# Side-chain swaps in a nanobody against a chagasin domain protein

The target is the proteinase inhibitor I42 chagasin domain-containing protein from Chloroflexales.

Target sequence: MVVTLPPASPEVTLAVGQVIRLIPPQDAAGWNISYSDDILTMLTAADQVDHPGDTGWQLRAIRPGQTDAMVTSRPEPCPTSQPCSPPVMQFTLSVIVRT

Starting nanobody, numbered sequentially like the target: QVQLQESGGGLVQAGGSLTLSCAVSGLTSSLKVMGWFRQAPGKEREFVAAIKLSDDKTYYTDSVKGRFTISRDNAKNTVFLQMNSLKPEDTAVYYCAASSLVSGGGYDPYFPYKYWGQGTQVTVSS

Folding the sequences together gives this model.
């Protein structure tokens, strides 16, 4: 299953063993993704997770239950000549895993 | 429901040490990560340290590496922040935080902690 962020639905349902691919917007310098590792496991390599590109994150459903998959952009550093408060993007997807 | 209560803050001279404690109560079996944050007056809250409860792996912001140590007791009800070689720049309100989620990457300030303590003041005099 492939989901682009922001998601069209706030919720998705997976079977155990199914892979979801989450694709963030391509306009942020980096990303944080968080989830319950009782429910999902990260397949994306550790050195790619912060900058997944247009491939996105791949996670496998490993146990029945529910978790949020939360995605937050990391703001770009402000220019030294002009202090700023850059916006942070945040997305939440409710992931339900059924038997 | 999880409650966090910090203690151990105070006034200390530069170069000194303090140990902060975070007592954890309520439905603690759901927790995956504990962390410490700090906020100086007029500044945004910043990440200090985190510990992943499954394996005790630790994470630190660069400015505290080698000086601060996050740990927990074997009963998993208390998390500590040992602060050594304190500098005036470490002056802040320190907050304990907790989450039932893990990060796929690092535990920076953009990781979503759900539960927060009320904070404890640390003041480092020159």
């Amino acid at each position: 299953m492939v989901v682009t962020l922001p998601p069209a639905s706030p919720e998705v349902t997976l079977a155990v063993g199914q892979v979801i691919r989450l694709i963030p917007p391509q306009d942020a310098a980096g990303w944080n993704i968080s989830y319950s590792d009782d429910i999902l496991t990260m397949l994306t390599a550790a050195d790619q997770v912060d900058h997944p590109g247009d491939t996105g994150w791949q996670l496998r459903a490993i146990r029945p239950g529910q978790t949020d998959a939360m995605v937050t952009s990391r703001p770009e550093p402000c220019p030294t000549s002009q202090p700023c408060s850059p916006p942070v993007m945040q997305f939440t997807l409710s992931v339900i895993v059924r038997t | 429901q999880v409650q966090l209560q910090e203690s151990g803050g105070g006034l200390v001279q530069a170069g000194g040490s303090l140990t902060l404690s975070c007592a954890v109560s309520g439905l603690t079996s759901s927790l995956k990560v504990m962390g410490w944050f700090r906020q100086a007056p007029g500044k945004e809250r910043e990440f200090v340290a985190a510990i992943k409860l499954s394996d005790d792996k630790t994470y630190y912001t660069d400015s505290v590496k080698g000086r601060f140590t996050i740990s927990r007791d074997n009963a998993k009800n208390t998390v500590f922040l040992q602060m050594n070689s304190l500098k005036p720049e470490d002056t802040a309100v320190y907050y304990c935080a907790a989450s039932s989620l893990v990060s796929g990457g690092g535990y920076d300030p953009y990781f979503p902690y759900k539960y927060w303590g009320q904070g404890t003041q640390v003041t480092v005099s020159s």

All structures and outcomes here come from computation, not from experiment.

Step 1. The binder's CDR3 loop receives two swaps, S to L at position 100 and G to S at position 104. S100 grazes target S36, and G104 forms a backbone hydrogen bond with target I33. Predicted binding improves, and this design becomes the reference. L100 still only grazes S36. S104 keeps the backbone bond, adds another to I33 and meets target V49, while binder S103 and G106 lose their bonds to target N32. This step cannot separate the two swaps.

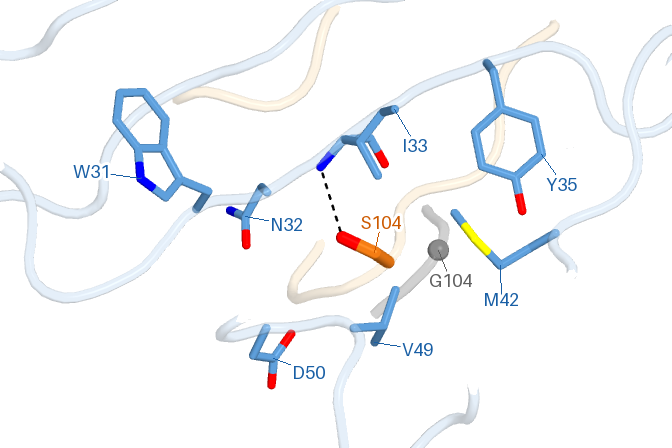
G to S at position 104 near target I33 and V49, with the old side chain gray, the new one orange and target residues blue. The close-ups each come from a single predicted structure, whose polar contacts are dashed; the discussion ignores those that don't recur across predictions.

Step 2. The swap is Y to I at position 110, where the tyrosine lies against target T72 and V88. The I110 form is predicted to grip more tightly and becomes the reference. Isoleucine makes no lasting target contact, but binder L101 regains target M70, S103 bonds to target S34 and G106 recovers its bond to target N32. Removing the ring may let the loop settle better elsewhere.

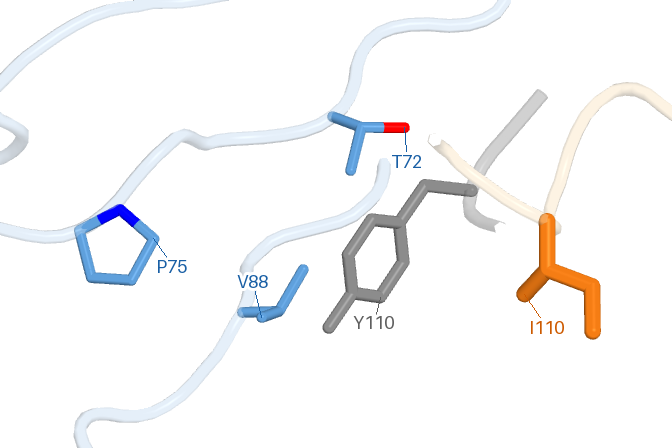
Y to I at position 110, with target T72, P75 and V88.

Step 3. G to Y at position 106 replaces a glycine whose backbone bonds to target N32. Binding holds about steady in the model, and the reference stays. The tyrosine keeps that bond and rests against target N32, D50 and R74, but binder P109 leaves N32, so gains and losses may cancel.

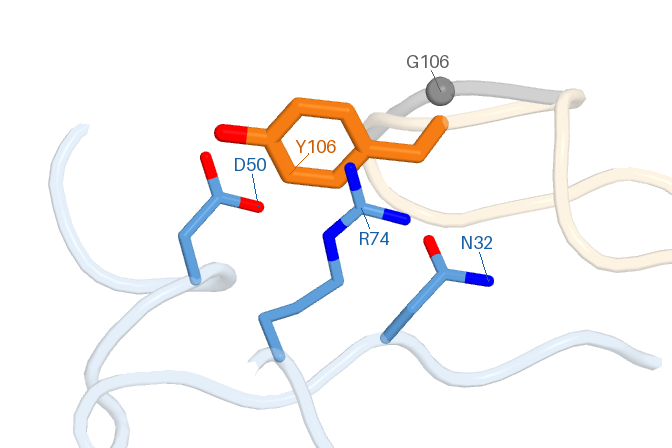
G to Y at position 106, with target N32, D50 and R74.

Step 4. L to F at position 101 accompanies P to A at position 109. L101 touches target S34, Y35, S36 and M70, and P109 touches target N32 and T72. With these swaps, computed affinity slips. F101 loses S36 and A109 loses N32. Either a flat ring or the loss of proline's rigidity could loosen the fit.

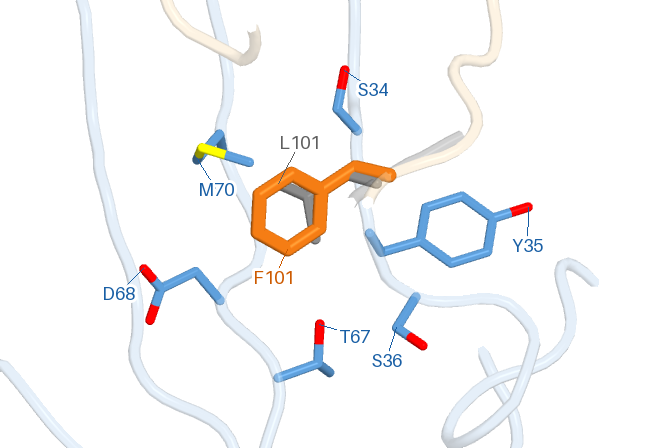
L to F at position 101, with target S34, Y35, S36 and M70.

Step 5. The swaps are V to Y at position 102 and F to Y at position 111. V102 pairs its backbone with target Y35 and touches Y35 and D37, while F111 sits against target M70, Q90 and F91. Predicted binding deteriorates sharply. The model finds no reliable placement for the binder, so contacts cannot explain the loss.

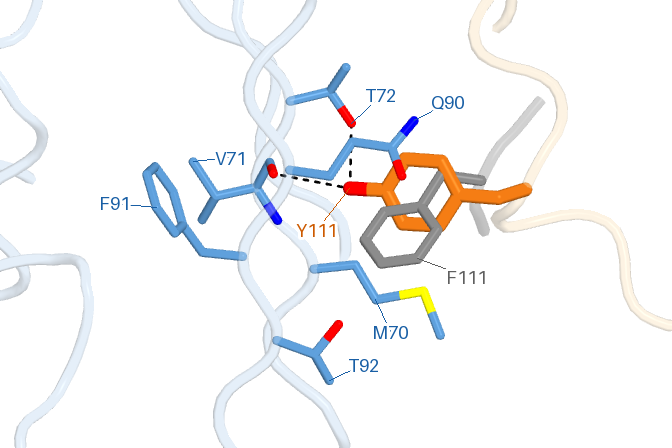
F to Y at position 111, with target M70, Q90 and F91.

Step 6. V to L at position 102 comes with S to K at position 103. The valine lies along target Y35 and D37, and the serine hydrogen-bonds to target S34. This form is expected to grip far less tightly. Again the complex cannot be modelled with confidence, and neither swap can be singled out.

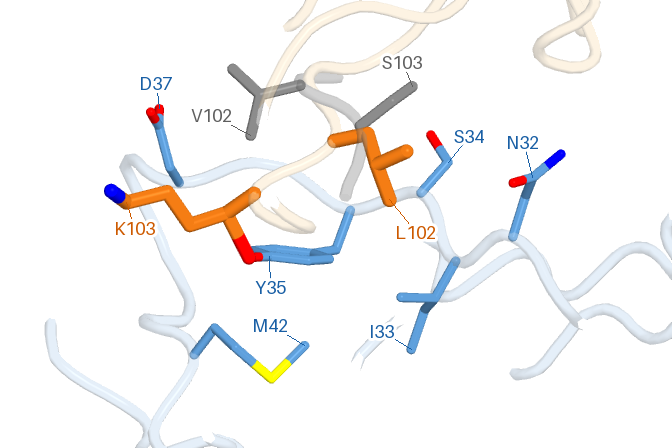
V to L at position 102 and S to K at position 103, with target S34, Y35 and D37.

Step 7. V to H at position 102 and F to W at position 111 alter the residues facing target Y35 and M70, respectively. Binding drops steeply, per the model. H102 retains the valine's contacts. W111 keeps M70 but trades target Q90 and F91 for V71 and a hydrogen bond to T72. The larger ring may fit poorly, although all three pairs that replace V102 fare badly.

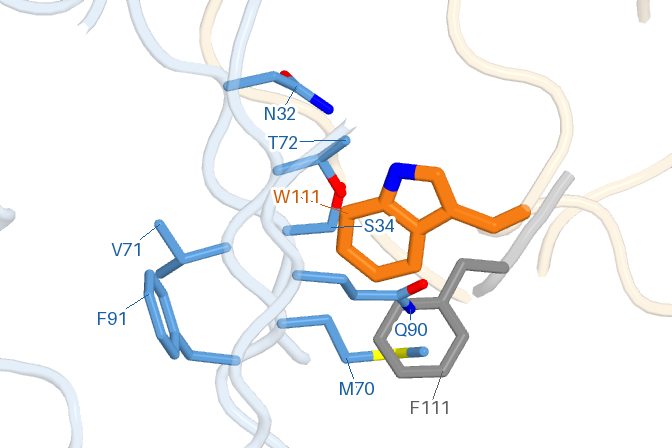
F to W at position 111, with target M70, V71, T72, Q90 and F91.

Step 8. The swap is G to R at position 105, where glycine only brushes target N32 and D50. Predicted affinity falls a long way. R105 bonds to N32 through its backbone but brings a positive charge close to target R74, and binder D108 loses its salt bridge to R74. Repulsion and crowding are plausible causes.

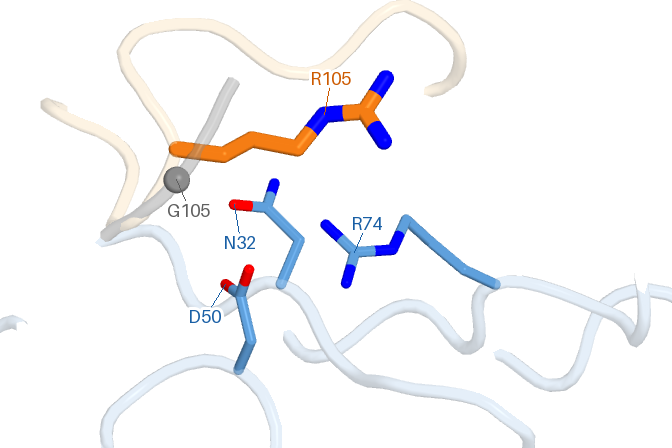
G to R at position 105, with target N32, D50 and R74.

Step 9. G to A at position 106 is paired with P to R at position 112. G106 bonds to target N32, and P112 rests on target S34. Modelled binding deteriorates greatly. R112 hydrogen-bonds to S34, but A106 loses the N32 bond and binder D108 loses its bridge to target R74. Replacing both a glycine and a proline may reshape the loop.

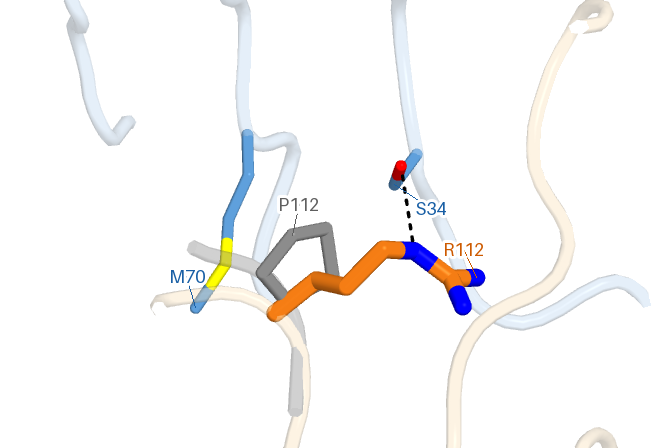
P to R at position 112, with target S34 and M70.

Step 10. G to K at position 105 replaces the glycine that skims target N32 and D50. The K105 form is predicted to grip much less tightly. Lysine forms a salt bridge with D50 but also approaches the like charge of target R74, and binder G106 loses its bond to N32. The new ion pair apparently cannot offset these costs.

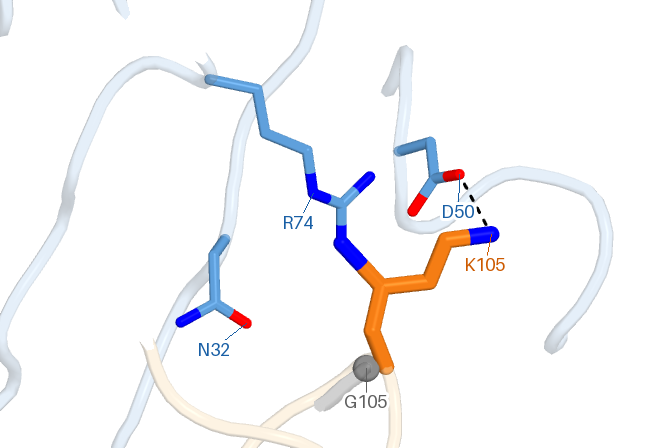
G to K at position 105, with target N32, D50 and R74.

Step 11. S to G at position 104 restores the starting residue, removing a serine that bonds to target I33 and touches V49. Binding rises in the model, and this design becomes the reference. G104 keeps the backbone bond to I33, while binder S103 switches from target S34 to N32 and the I33 backbone. Glycine may let its neighbour sit better. This suggests that the gain in step 1 came from L100, though its contacts do not show why.

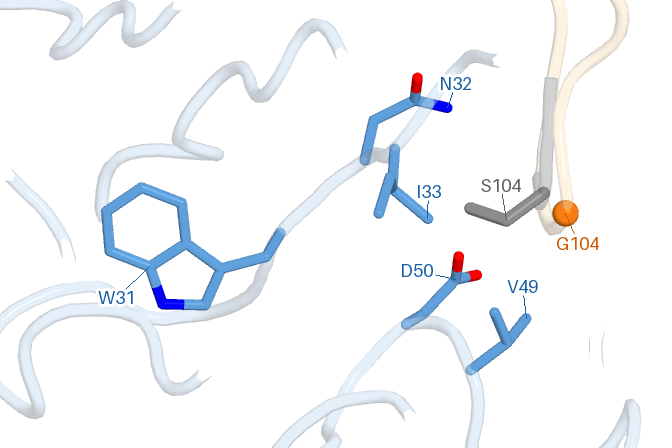
S to G at position 104, with target N32, I33 and V49.

Step 12. The swap is G to H at position 105, which lightly contacts target N32, V49 and D50. Computed affinity slips. H105 touches D50 and gains backbone bonds to target N32 and R74. Since histidine is mostly neutral, bulk or lost backbone freedom probably matters here as well as charge.

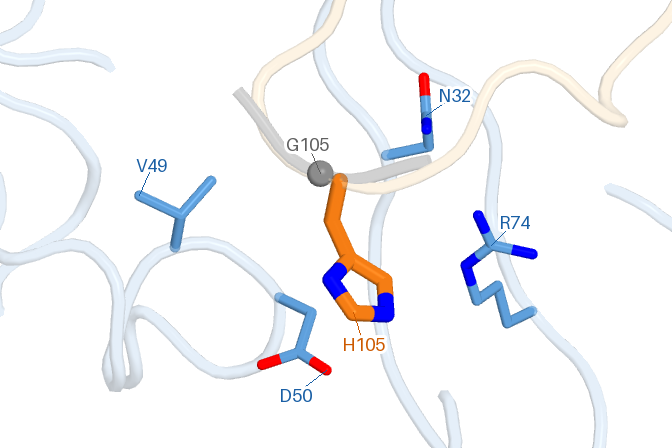
G to H at position 105, with target N32, D50 and R74.

Step 13. G to Y at position 106, the glycine bonded to target N32, is now made with G104 restored. Predicted binding deteriorates. Y106 keeps the bond and meets target D50 and R74, but lacks the packing against N32 seen in step 3. The ring's effect seems to depend on the surrounding loop.

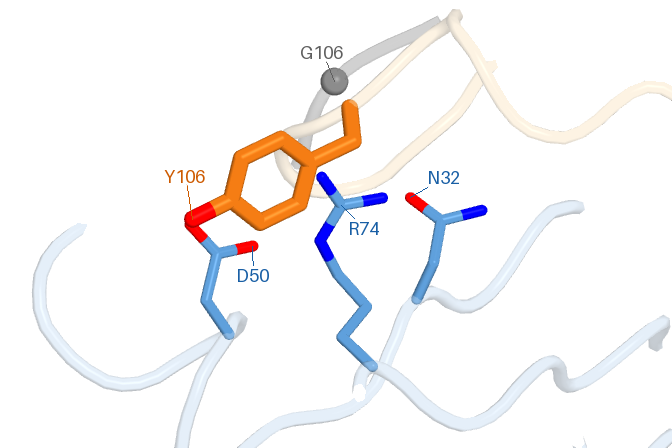
G to Y at position 106, with target N32, D50 and R74.

Step 14. S to T at position 103 adds a methyl group to a residue that bonds to target N32 and the I33 backbone. The T103 form is expected to grip less tightly. It gives up both bonds for one to target S34, perhaps because branching redirects the hydroxyl.

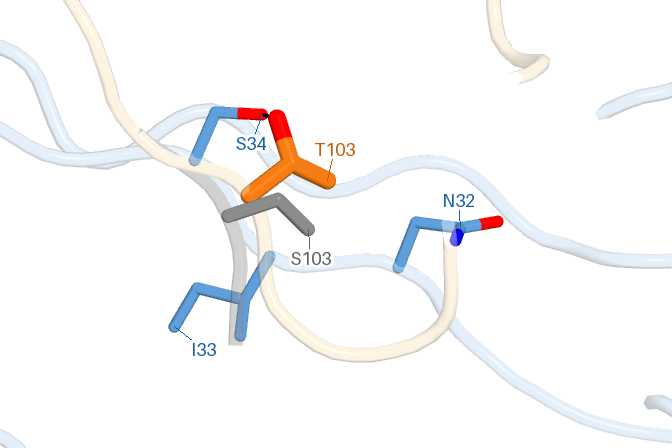
S to T at position 103, with target N32, I33 and S34.

Step 15. G to R at position 105, beside target N32, V49 and D50, is repeated on the current reference. Modelled binding drops sharply. The arginine lies against target D50 and R74. No salt bridge is lost this time, which points to like charge and bulk as the likelier shared causes.

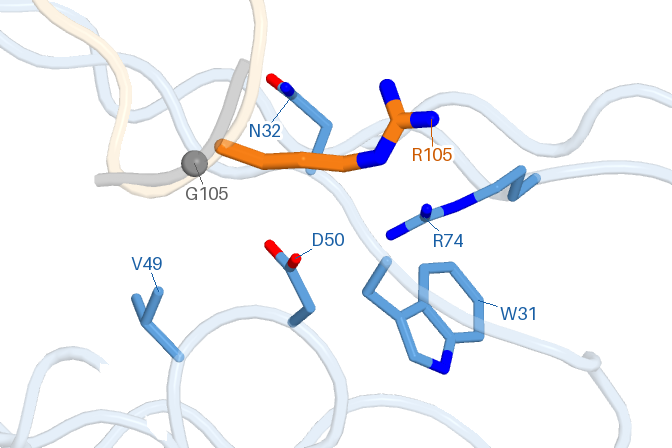
G to R at position 105, with target V49, D50 and R74.

Step 16. P to S at position 109 removes a ring that touches target N32 and T72. Predicted affinity declines. S109 hydrogen-bonds to T72 but leaves N32, and binder S103 shifts from target N32 and I33 to S34. Proline probably helps hold the loop in shape.

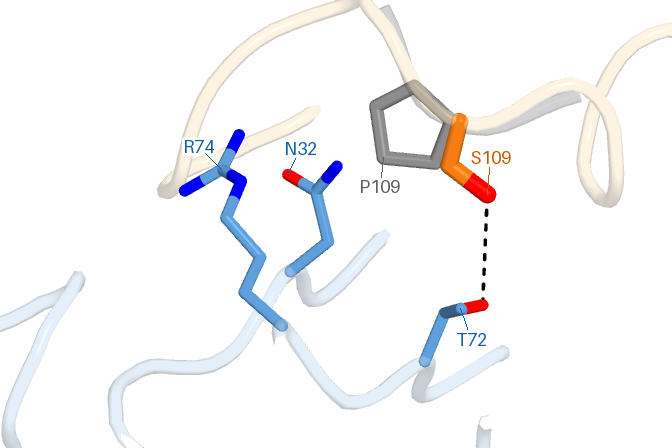
P to S at position 109, with target N32 and T72.

Step 17. G to R at position 105 is combined with G to Y at position 106, replacing two glycines next to target N32. Computed binding deteriorates severely. No dependable bound structure emerges, but the result agrees with the cost of each swap alone on this reference.

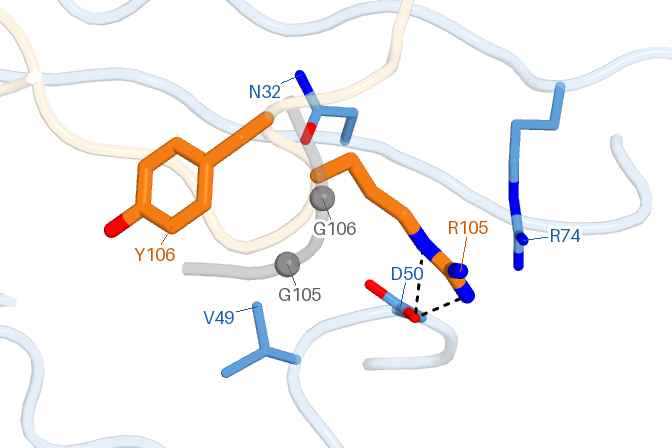
G to R at position 105 and G to Y at position 106, with target N32, D50 and R74.

Step 18. The swaps are P to K at position 109 and P to L at position 112. The first proline touches target N32 and T72, the second target S34. This form is predicted to grip far less tightly. K109 has no stable contact, L112 only grazes S34, and binder S103 loses its bonds to target N32 and I33. The loop may be too loose without both prolines.

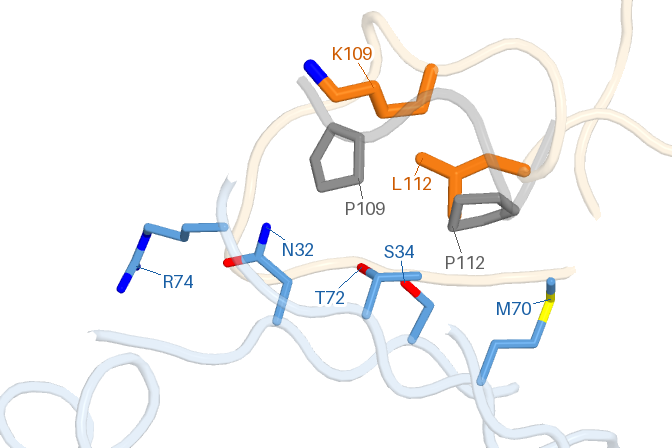
P to K at position 109 and P to L at position 112, with target N32, S34 and T72.

Step 19. G to R at position 104 and G to R at position 106 replace glycines that bond to target I33 and N32, respectively. Binding drops heavily, per the model. R104 keeps its bond and touches target Y35, but R106 moves to target G30 and W31, and binder D108 loses its bridge to target R74. The two long, charged side chains appear to displace the loop.

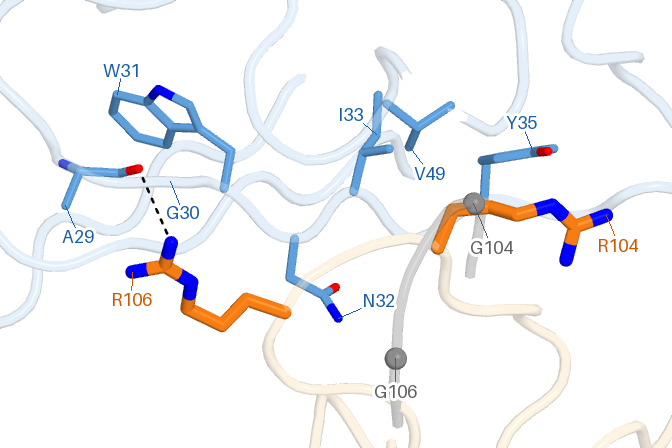
G to R at positions 104 and 106, with target G30, W31, I33 and Y35.

The best design is that of step 11, which carries S to L at position 100 and Y to I at position 110. Its interface is modelled with confidence, and its predicted binding is far better than that of the start.

Final sequence: QVQLQESGGGLVQAGGSLTLSCAVSGLTSSLKVMGWFRQAPGKEREFVAAIKLSDDKTYYTDSVKGRFTISRDNAKNTVFLQMNSLKPEDTAVYYCAASLLVSGGGYDPIFPYKYWGQGTQVTVSS

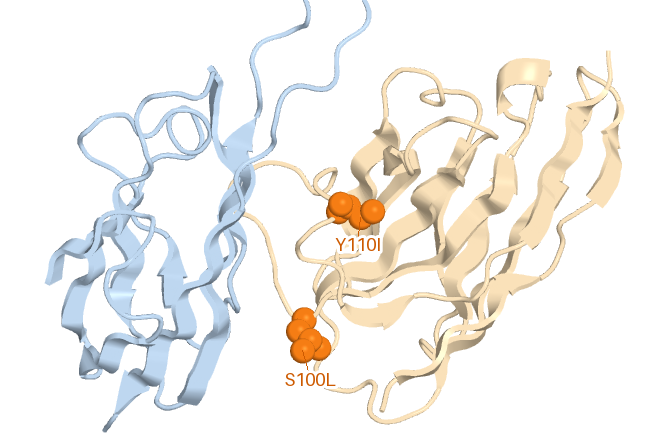
The final complex, with the target pale blue, the binder pale orange and the side chains that differ from the start as orange spheres.

The predictions favor a CDR3 that follows target residues N32 to Y35, a strand and the start of a loop, with binder V102, G104 and G106 supplying backbone hydrogen bonds and S103 a small hydroxyl. Binder L101 and F111 provide hydrophobic packing around target M70, while P109 and P112 rest on the target and probably stiffen the loop. Two charged anchors, neither tested by a swap, complete the interface: binder K32 in CDR1 pairs with target D37 and D38, and binder D108 with target R74. Isoleucine is preferred to tyrosine at binder position 110, and leucine probably to serine at 100, although neither makes much contact.

The predictions argue against side chains at binder positions 104 to 106, especially positive ones at 105 near target R74, and against replacing S103 or P109. They also favor keeping L101, V102, F111 and P112, though these were changed only in paired swaps. On this surface, preserving the loop's fit appears to matter more than adding contacts.